The target is a Knr4/Smi1-like domain-containing protein from Pseudomonadota, and the sequence used here may be a single domain of it. The binder is a nanobody (VHH) of 115 residues.

Target sequence: MIKQNSFVPYPEAMLPKGFKYPQSYLKLAQSTHAINYDEQYSFPWWFENAESNISEVIDIYFEITGIPNLLPFARNQEWAACFDISDKSGNPKIIVVNLDNTKYYETFENFDTWLKEAENDGW

Starting nanobody: QLQLVESGGGLVQAGGSMRLSCAASRNSGFKKVGWHRQAPGKQRELVAKIKFATINYADSVKGRFTISRDNTKNTVYLQMNSLKVEDTAVYYCAAQEFNSDEIYWGQGTQVTVSS

The two are predicted to dock like this:
Amino acid sequence: MIKQNSFVPYPEAMLPKGFKYPQSYLKLAQSTHAINYDEQYSFPWWFENAESNISEVIDIYFEITGIPNLLPFARNQEWAACFDISDKSGNPKIIVVNLDNTKYYETFENFDTWLKEAENDGW
Amino acid sequence: QLQLVESGGGLVQAGGSMRLSCAASRNSGFKKVGWHRQAPGKQRELVAKIKFATINYADSVKGRFTISRDNTKNTVYLQMNSLKVEDTAVYYCAAQEFNSDEIYWGQGTQVTVSS
């Protein structure tokens, strides 16, 4: 269960050429219903709002991590979940990186795979 | 090969406390670490885990057990307080490295809680 009410993705006009958000991510952002809190489980990631300058965000993440083309979309403390904006398929790969120790990272094939794992409270 | 070695188990009276340790043979980093347990005649069950920055506990141990880790020592801990006879089991450490589907398991350490 995702606790966050809403968040604001970057407008389409600001996105890098050819990059498209996954539809499931857009559906979450466009929800008009409060995301219900499950008292037994809280969704651990906080979805981030668009900043005023998308290029600056991408550049800062490259400076921090040494990984180009990262567009962050969610945070869990020191961990950032990012779209790979070089993936133009409309279902981009996800890179999850530890901003305090950038040698630690995990990759996911797409947003839905990441979301399924993020929602999993079992082993 | 990565090896996980549990220690700290033994005999303890109900109401007592015990701390388990799990040492990893290399500092490769883990996306997921956890403690599982298996009581006689029962299936192995998850007790506690850390996945990225998120910690989860089985309902039966919430408020009594605490999982933690020290990455500088490649060690995972389970602090067990207010122990009950039903906590008697073999406790297994498990870990999964980044970008791997493989889960490594320790050989287990016995915890026996006497009434």
């Amino acid at each position: 269960m995702i606790k966050q009410n809403s968040f604001v993705p970057y407008p389409e006009a600001m996105l890098p050429k050819g990059f498209k958000y996954p539809q499931s991510y857009l559906k979450l952002a466009q929800s008009t219903h409060a995301i219900n809190y499950d008292e037994q489980y809280s969704f651990p990631w906080w979805f981030e709002n668009a900043e005023s300058n998308i290029s600056e965000v991408i550049d800062i993440y490259f400076e921090i991590t040494g990984i180009p083309n990262l567009l962050p979309f969610a945070r869990n403390q020191e961990w950032a979940a990012c779209f790979d904006i070089s993936d133009k398929s409309g279902n981009p790969k996800i890179i999850v990186v530890n901003l305090d120790n950038t040698k630690y990272y995990e990759t996911f094939e797409n947003f839905d795979t990441w979301l399924k794992e993020a929602e999993n409270d079992g082993w | 090969q990565l090896q996980l070695v549990e220690s700290g188990g033994g005999l303890v009276q109900a109401g007592g406390s015990m701390r388990l340790s799990c040492a990893a043979s290399r500092n490769s980093g883990f996306k997921k670490v956890g403690w599982h347990r298996q009581a006689p005649g029962k299936q192995r069950e998850l007790v506690a885990k850390i996945k990225f920055a998120t910690i989860n506990y089985a309902d039966s141990v919430k408020g009594r057990f605490t999982i933690s880790r020290d990455n500088t020592k490649n060690t995972v801990y389970l602090q067990m307080n207010s122990l009950k006879v039903e906590d008697t089991a073999v406790y297994y450490c498990a870990a999964q490295e980044f970008n791997s589907d493989e889960i490594y398991w320790g050989q287990g350490t016995q915890v026996t809680v006497s009434s």

Residues are numbered sequentially along each chain, not by an antibody scheme. The site on the target combines strand residues (N76, W79, V96 and Y104 to F108), the helix residue E117, and loop residues (P44, W45, Q77, E78 and N120 to W123). It is rich in aromatic and acidic side chains, and the nanobody meets it with all three CDRs and part of its framework.

All structures and binding outcomes here are computed predictions, and none comes from an experiment. Each variant adds one mutation to the incumbent, the best design so far, and is compared with it.

## Variant 1: T54→R

The mutation is T54→R, in CDR2, where the starting threonine rests against target P44 and hydrogen-bonds to target N76. The variant ranks far lower than the starting design.

Arginine keeps the P44 contact, hydrogen-bonds to target S42 and forms a salt bridge with target D121, but the bond to N76 disappears. A long, flexible side chain reaching for new partners is probably a poor trade for a short one already in place. T54 stays.

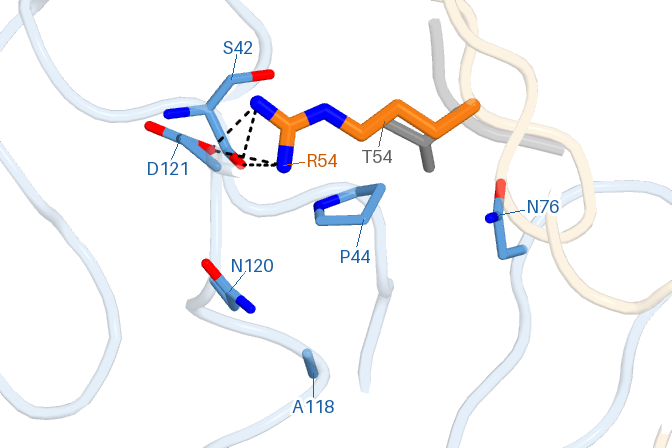
T54→R near target S42, P44, N76 and D121, with the old side chain in gray, the new one in orange and target residues in blue. Only one of the repeated predictions is pictured each time, with dashes for its possible hydrogen bonds; the text goes by what most predictions agree on, which may be fewer bonds.

## Variant 2: G29→R

G29 in CDR1 only grazes target Y104. Replacing it with arginine is predicted to be very harmful.

The new side chain lies against Y104, while binder K32 loses its hydrogen bond to the backbone of target W123. These contacts hardly explain so large a drop. One possibility is that CDR1 needs a backbone shape that glycine adopts more easily.

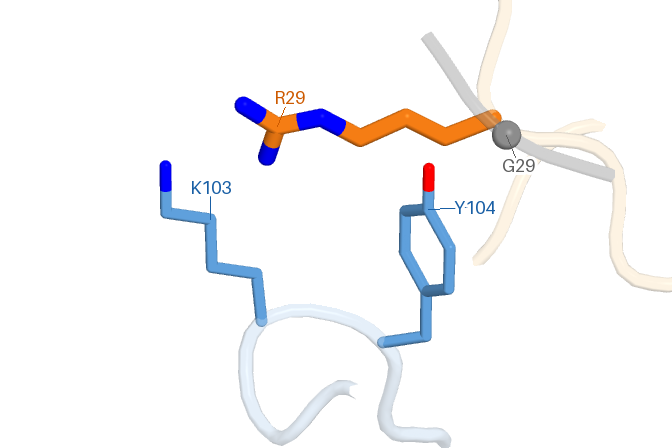
G29→R beside target K103 and Y104.

## Variant 3: F98→Y

This mutation adds a hydroxyl to F98 in CDR3, whose ring sits among target W79, Y104 and Y105. The result is a poorer predicted binder.

Tyrosine still touches W79 and Y104 but leaves Y105, and the bond from binder K32 to the target W123 backbone is lost. The aromatic patch may have little room for a longer side chain, and the hydroxyl finds no partner on the target.

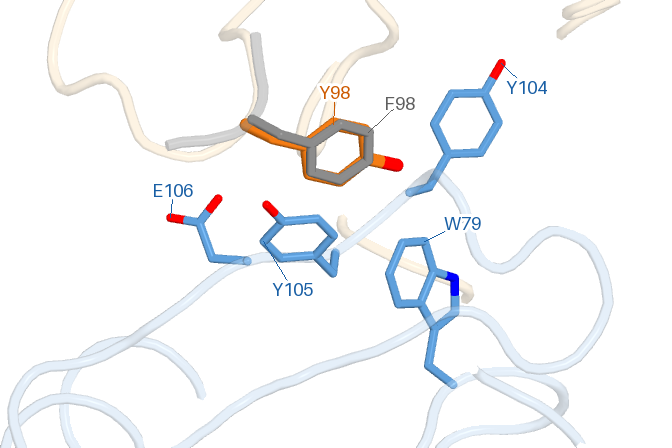
F98→Y among target W79, Y104, Y105 and E106.

## Variant 4: G34→D

Aspartate replaces G34, a CDR1 residue in marginal contact with target W123. This variant is inferior by the score, so the starting design remains the incumbent.

D34 makes no lasting contact with the target. Binder K32 and H36 lose their hold on W123, although binder N56 now touches it and binder K51 gains a salt bridge with target D121. A charged group so near the tryptophan probably shifts the ring from its seat.

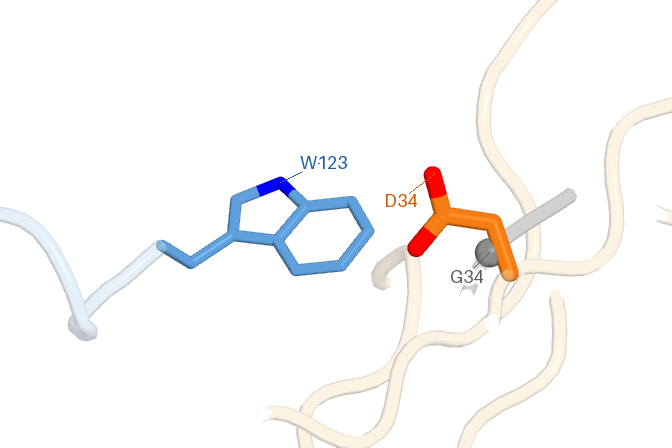
G34→D next to target W123.

## Variant 5: F98→L

Here the CDR3 phenylalanine that contacts target W79, Y104 and Y105 becomes a smaller, aliphatic leucine. The mutation is predicted to be helpful, and this variant becomes the incumbent.

Leucine keeps W79 and Y104. Elsewhere, binder N27 hydrogen-bonds to target Y104, the backbone of binder A53 bonds to target Q77, and binder framework residue W105 meets target W123. In exchange, binder K32 loses its bond to the W123 backbone, and target E106 loses its contact with binder F52 and its bond to the backbone of binder N99. A more compact hydrophobic residue may let the surrounding loops settle better.

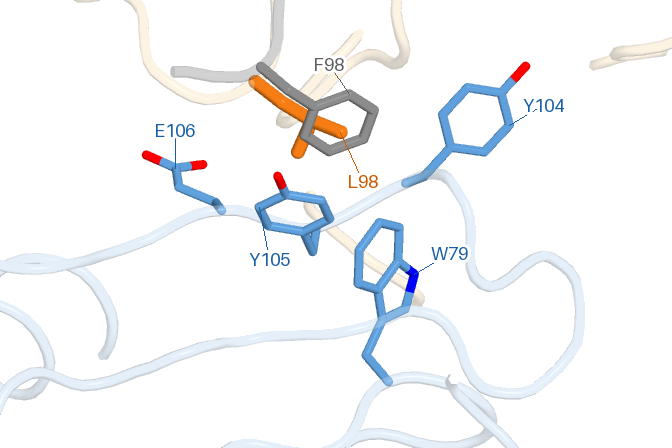
F98→L with target W79, Y104, Y105 and E106.

## Variant 6: G34→S

With L98 carried forward, serine goes in at CDR1 position 34, where glycine just brushes target W123. The variant ranks far below the incumbent.

Serine finds no stable contact on the target, and binder K49 loses its hydrogen bond to the backbone of target G122. Since a small neutral residue suffers as well as aspartate, the constraint is probably space or backbone shape more than charge.

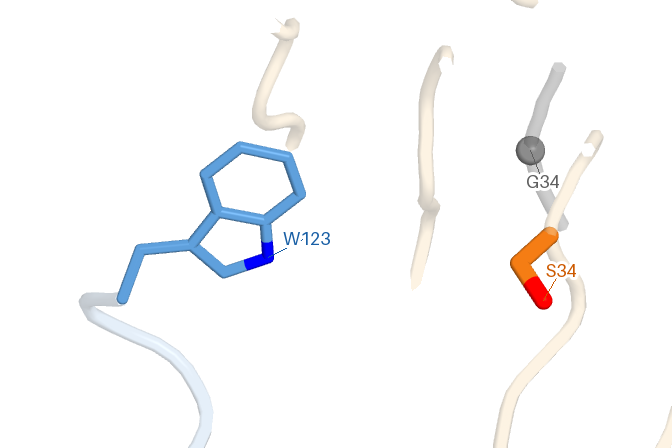
G34→S beside target W123.

## Variant 7: A53→W

A53 in CDR2 lies against target N76 and Q77, with its backbone hydrogen-bonded to Q77. A tryptophan here is predicted to be severely damaging.

The variant cannot be placed on the target with confidence, so its contacts are unknown. The likeliest reading is that an indole ring does not fit where the loop runs so close to the target.

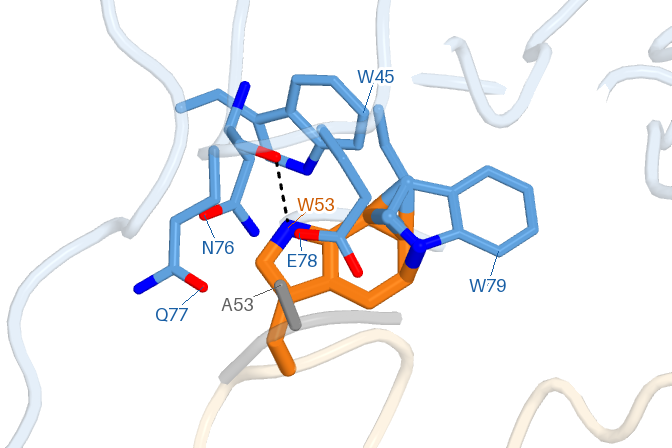
A53→W in the region of target W45, N76, Q77, E78 and W79.

## Variant 8: K32→Y

In the incumbent, K32 of CDR1 leans on target W123. Changing it to tyrosine gives a poorer predicted binder.

Tyrosine also contacts W123, while the bond from binder K49 to the target G122 backbone is lost. Pairing two aromatics brings no evident benefit, perhaps because a broad, rigid ring fits less easily than the lysine chain.

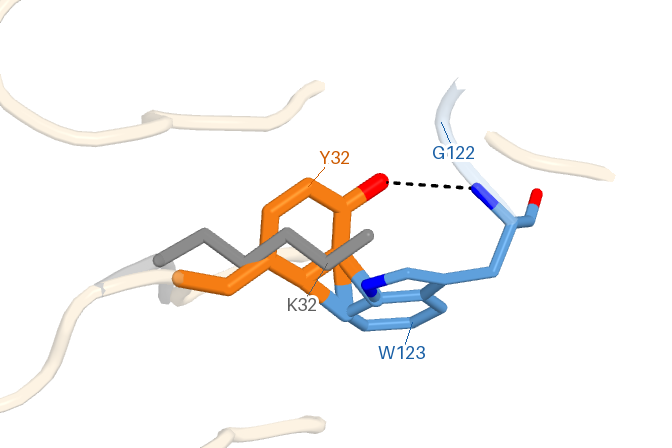
K32→Y near target G122 and W123.

## Variant 9: L98→G

This mutation removes the CDR3 side chain that touches target W79 and Y104. By the score, the variant is far inferior.

Glycine makes only a glancing contact with target E106. The losses spread, as binder A53 gives up its backbone bond to target Q77, binder N99 its packing against E106, and binder W105 its contact with target W123. Position 98 seems to need hydrophobic bulk in moderation, with leucine fitting better than either ring and glycine leaving the patch uncovered.

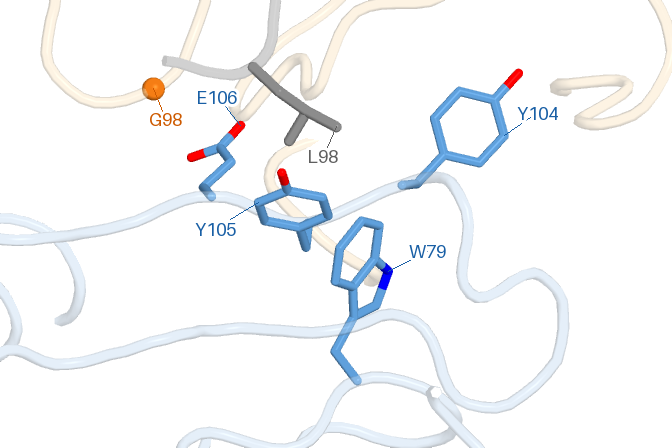
L98→G facing target W79, Y104, Y105 and E106.

## Variant 10: A53→S

Serine adds just a hydroxyl to A53, the CDR2 residue nestled against target N76 and Q77. The change is predicted to be very harmful.

S53 still touches both residues and forms hydrogen bonds to the N76 backbone and to target E78, so the contacts do not explain the result. Stripping water from the hydroxyl may cost more than those bonds return. Together with the tryptophan variant, this suggests a tight spot suited to a small nonpolar group.

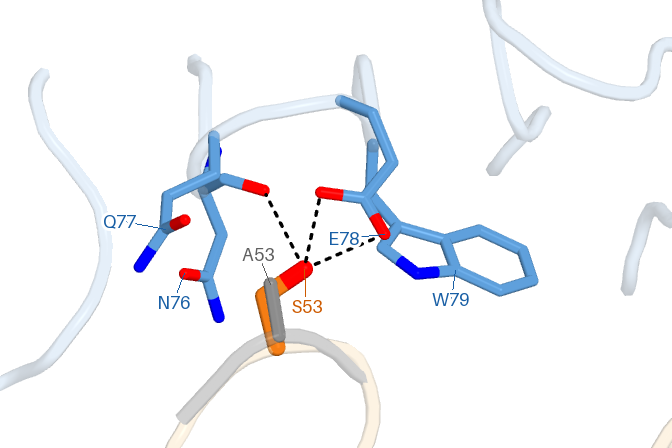
A53→S alongside target N76, Q77, E78 and W79.

## Variant 11: K32→L

Leucine replaces K32, removing a positive charge from the CDR1 position beside target W123. The mutation is predicted to be tolerated, ranking about level with the incumbent, and is not carried forward.

L32 keeps the W123 contact. Binder L46 now touches that tryptophan and binder W105 no longer does. The backbone of binder N99 regains its bond to target E106, while binder K49 loses its bond to target G122. The charge at position 32 appears dispensable.

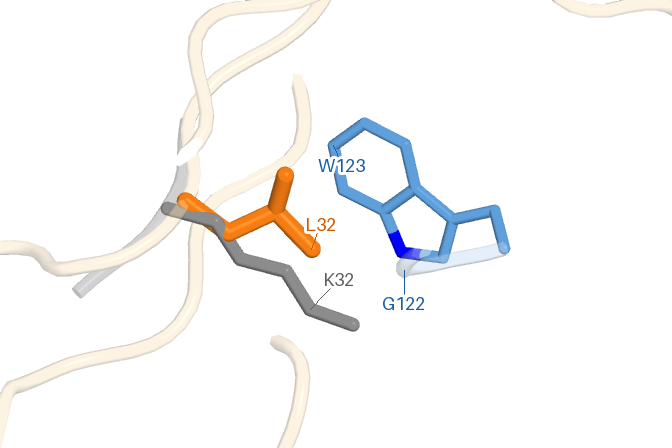
K32→L beside target G122 and W123.

## Variant 12: K32→I

The same lysine, resting on target W123, now becomes the β-branched isoleucine. This is predicted to be harmless but no real gain, and the incumbent keeps K32.

Isoleucine touches W123, binder Q96 gains a hydrogen bond to it, and the binder N99 backbone bonds to target E106. Binder W105 leaves W123, and binder K49 again loses its bond to target G122. All three substitutions at position 32 lose that bond, so it is unlikely to account for the drop with tyrosine. An aliphatic surface against W123 seems to be what suits this position.

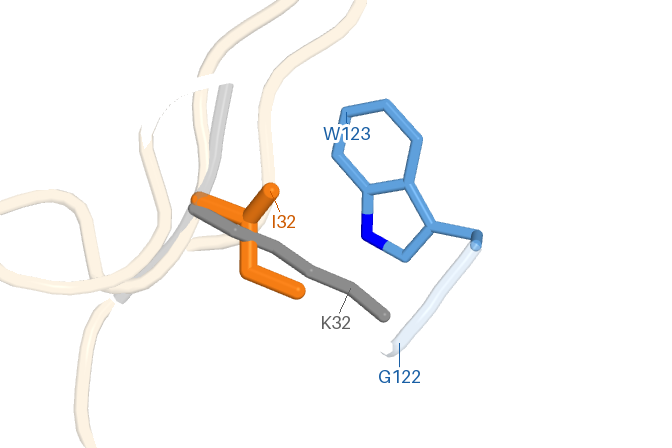
K32→I with target G122 and W123.

## Variant 13: N99→E

N99 in CDR3 hydrogen-bonds to the backbone of target Y105 and T107 and to the T107 side chain, and it lies against target E106. With glutamate in its place, the design ranks lower.

E99 touches all three residues, keeps the T107 bonds and bonds to E106 through its backbone. Binder F52 and L98 also pick up contacts with target E106 and Y105, respectively. However, the bond to the Y105 backbone is gone, and the new carboxylate sits near that of E106. Charge repulsion and the loss of the amide's hydrogen-bond donor probably outweigh the added packing.

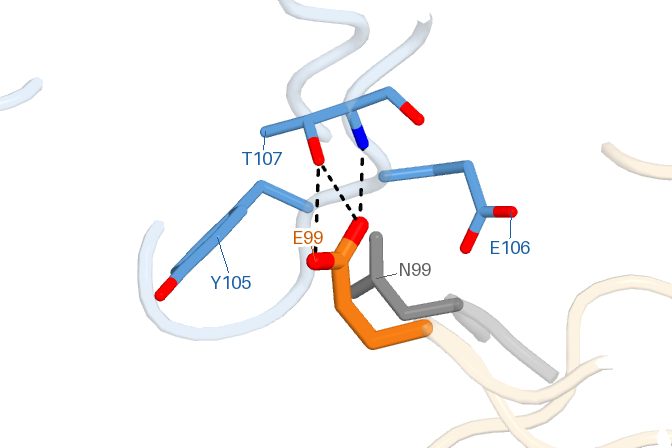
N99→E along target Y105, E106 and T107.

## Variant 14: K31→R

K31 in CDR1 touches target E106 and forms a salt bridge with it. Substituting arginine leaves the ranking essentially unchanged, and the lysine is retained.

R31 forms salt bridges with both E106 and target E117, and its packing moves to E117 and target F108. Binder L98 reaches target Y105, and the binder N99 backbone bonds to E106. The extra contacts bring no clear advantage, which suggests that either positive residue serves this acidic patch.

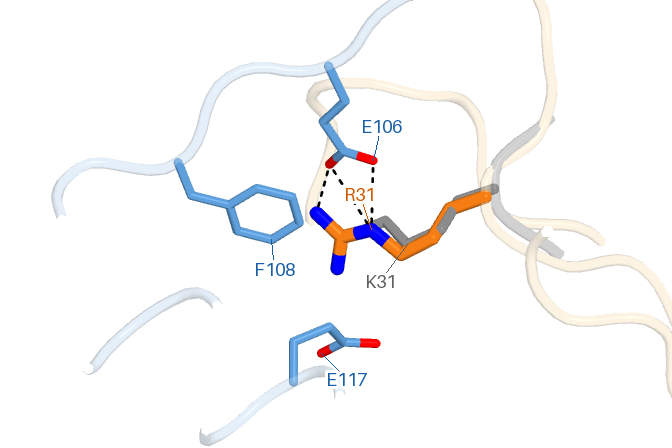
K31→R near target E106, F108 and E117.

## Variant 15: F52→I

In the incumbent, F52 of CDR2 sits in a hydrophobic cluster formed by target W45, W79 and V96. Isoleucine at this position makes a much poorer predicted binder.

I52 still touches the tryptophans but no longer reaches V96. Hydrophobicity alone appears insufficient, and the length and flat face of a ring are probably needed to fill the space.

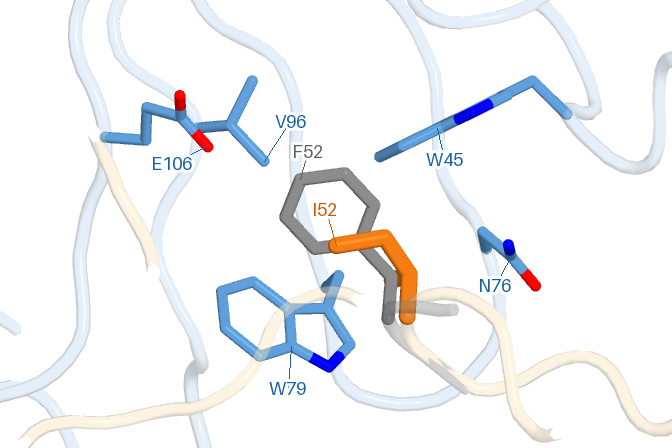
F52→I among target W45, W79 and V96, with N76 and E106 nearby.

## Variant 16: F52→Y

Tyrosine adds a hydroxyl to the CDR2 ring that contacts target W45, W79 and V96. The mutation is predicted to be advantageous, and the variant becomes the incumbent.

Y52 preserves those contacts and adds a hydrogen bond to target E106. Binder K31 also comes to rest against target E117, and the binder N99 backbone bonds to E106. The likely explanation is that the ring still fills the cluster while the hydroxyl, unlike that of tyrosine at position 98, has an acceptor within reach.

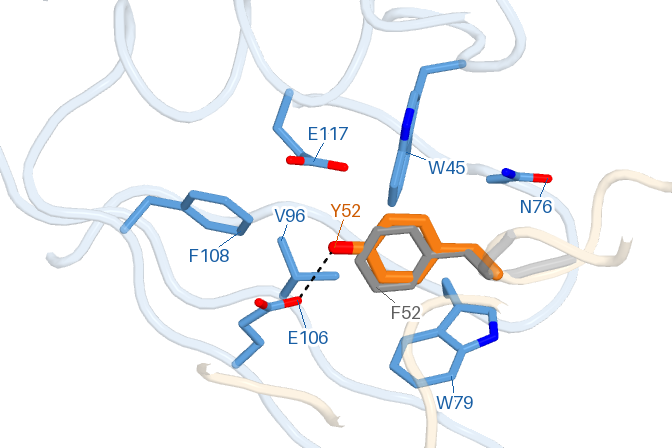
F52→Y with target W45, W79, V96 and E106.

## The resulting design

The best design overall carries F98→L and F52→Y. It ranks far higher than the starting nanobody, and its interface is predicted with confidence.

Final nanobody: QLQLVESGGGLVQAGGSMRLSCAASRNSGFKKVGWHRQAPGKQRELVAKIKYATINYADSVKGRFTISRDNTKNTVYLQMNSLKVEDTAVYYCAAQELNSDEIYWGQGTQVTVSS

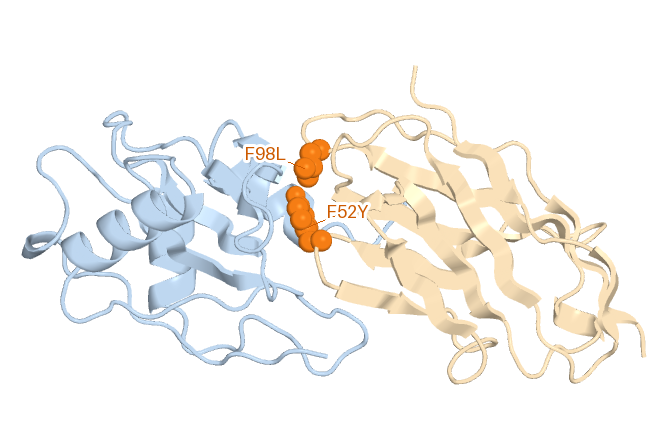
The whole final complex, with the target in pale blue, the binder in pale orange and the side chains from F52→Y and F98→L as orange spheres.

## What this target wants from a binder

The predictions favor well-fitted hydrophobic side chains at binder positions 52 and 98, both of which touch target W79. Position 52 does best with a ring that spans target W45, W79 and V96, preferably tyrosine, which also bonds to target E106. Position 98 does best with leucine against target W79, Y104 and Y105. Target W123 is another focus of the modelled interface, surrounded by binder K32, H36, K49, A94, I103 and W105. At position 32, lysine, leucine and isoleucine serve about equally.

Around these contacts, the favored design answers the target's acids with positive residues: binder K31 (or arginine) with E106 and E117, binder K51 with E117, and binder K49 with D121. The last two lysines are never varied, so their importance is inferred from contacts alone. Short, neutral polar residues supply further hydrogen bonds, binder T54 to target N76 and binder N99 to the target strand from Y105 to T107.

On the binder, the predictions disfavor the side chains tried in place of G29 and G34, bulk or a hydroxyl at A53, arginine at 54, tyrosine at 32 or 98, and a negative charge at 99. They also penalize losing the ring at 52 or the side chain at 98. Several lower-ranked variants gain hydrogen bonds or salt bridges, so a new polar contact appears worthwhile only where the side chain also fits the space.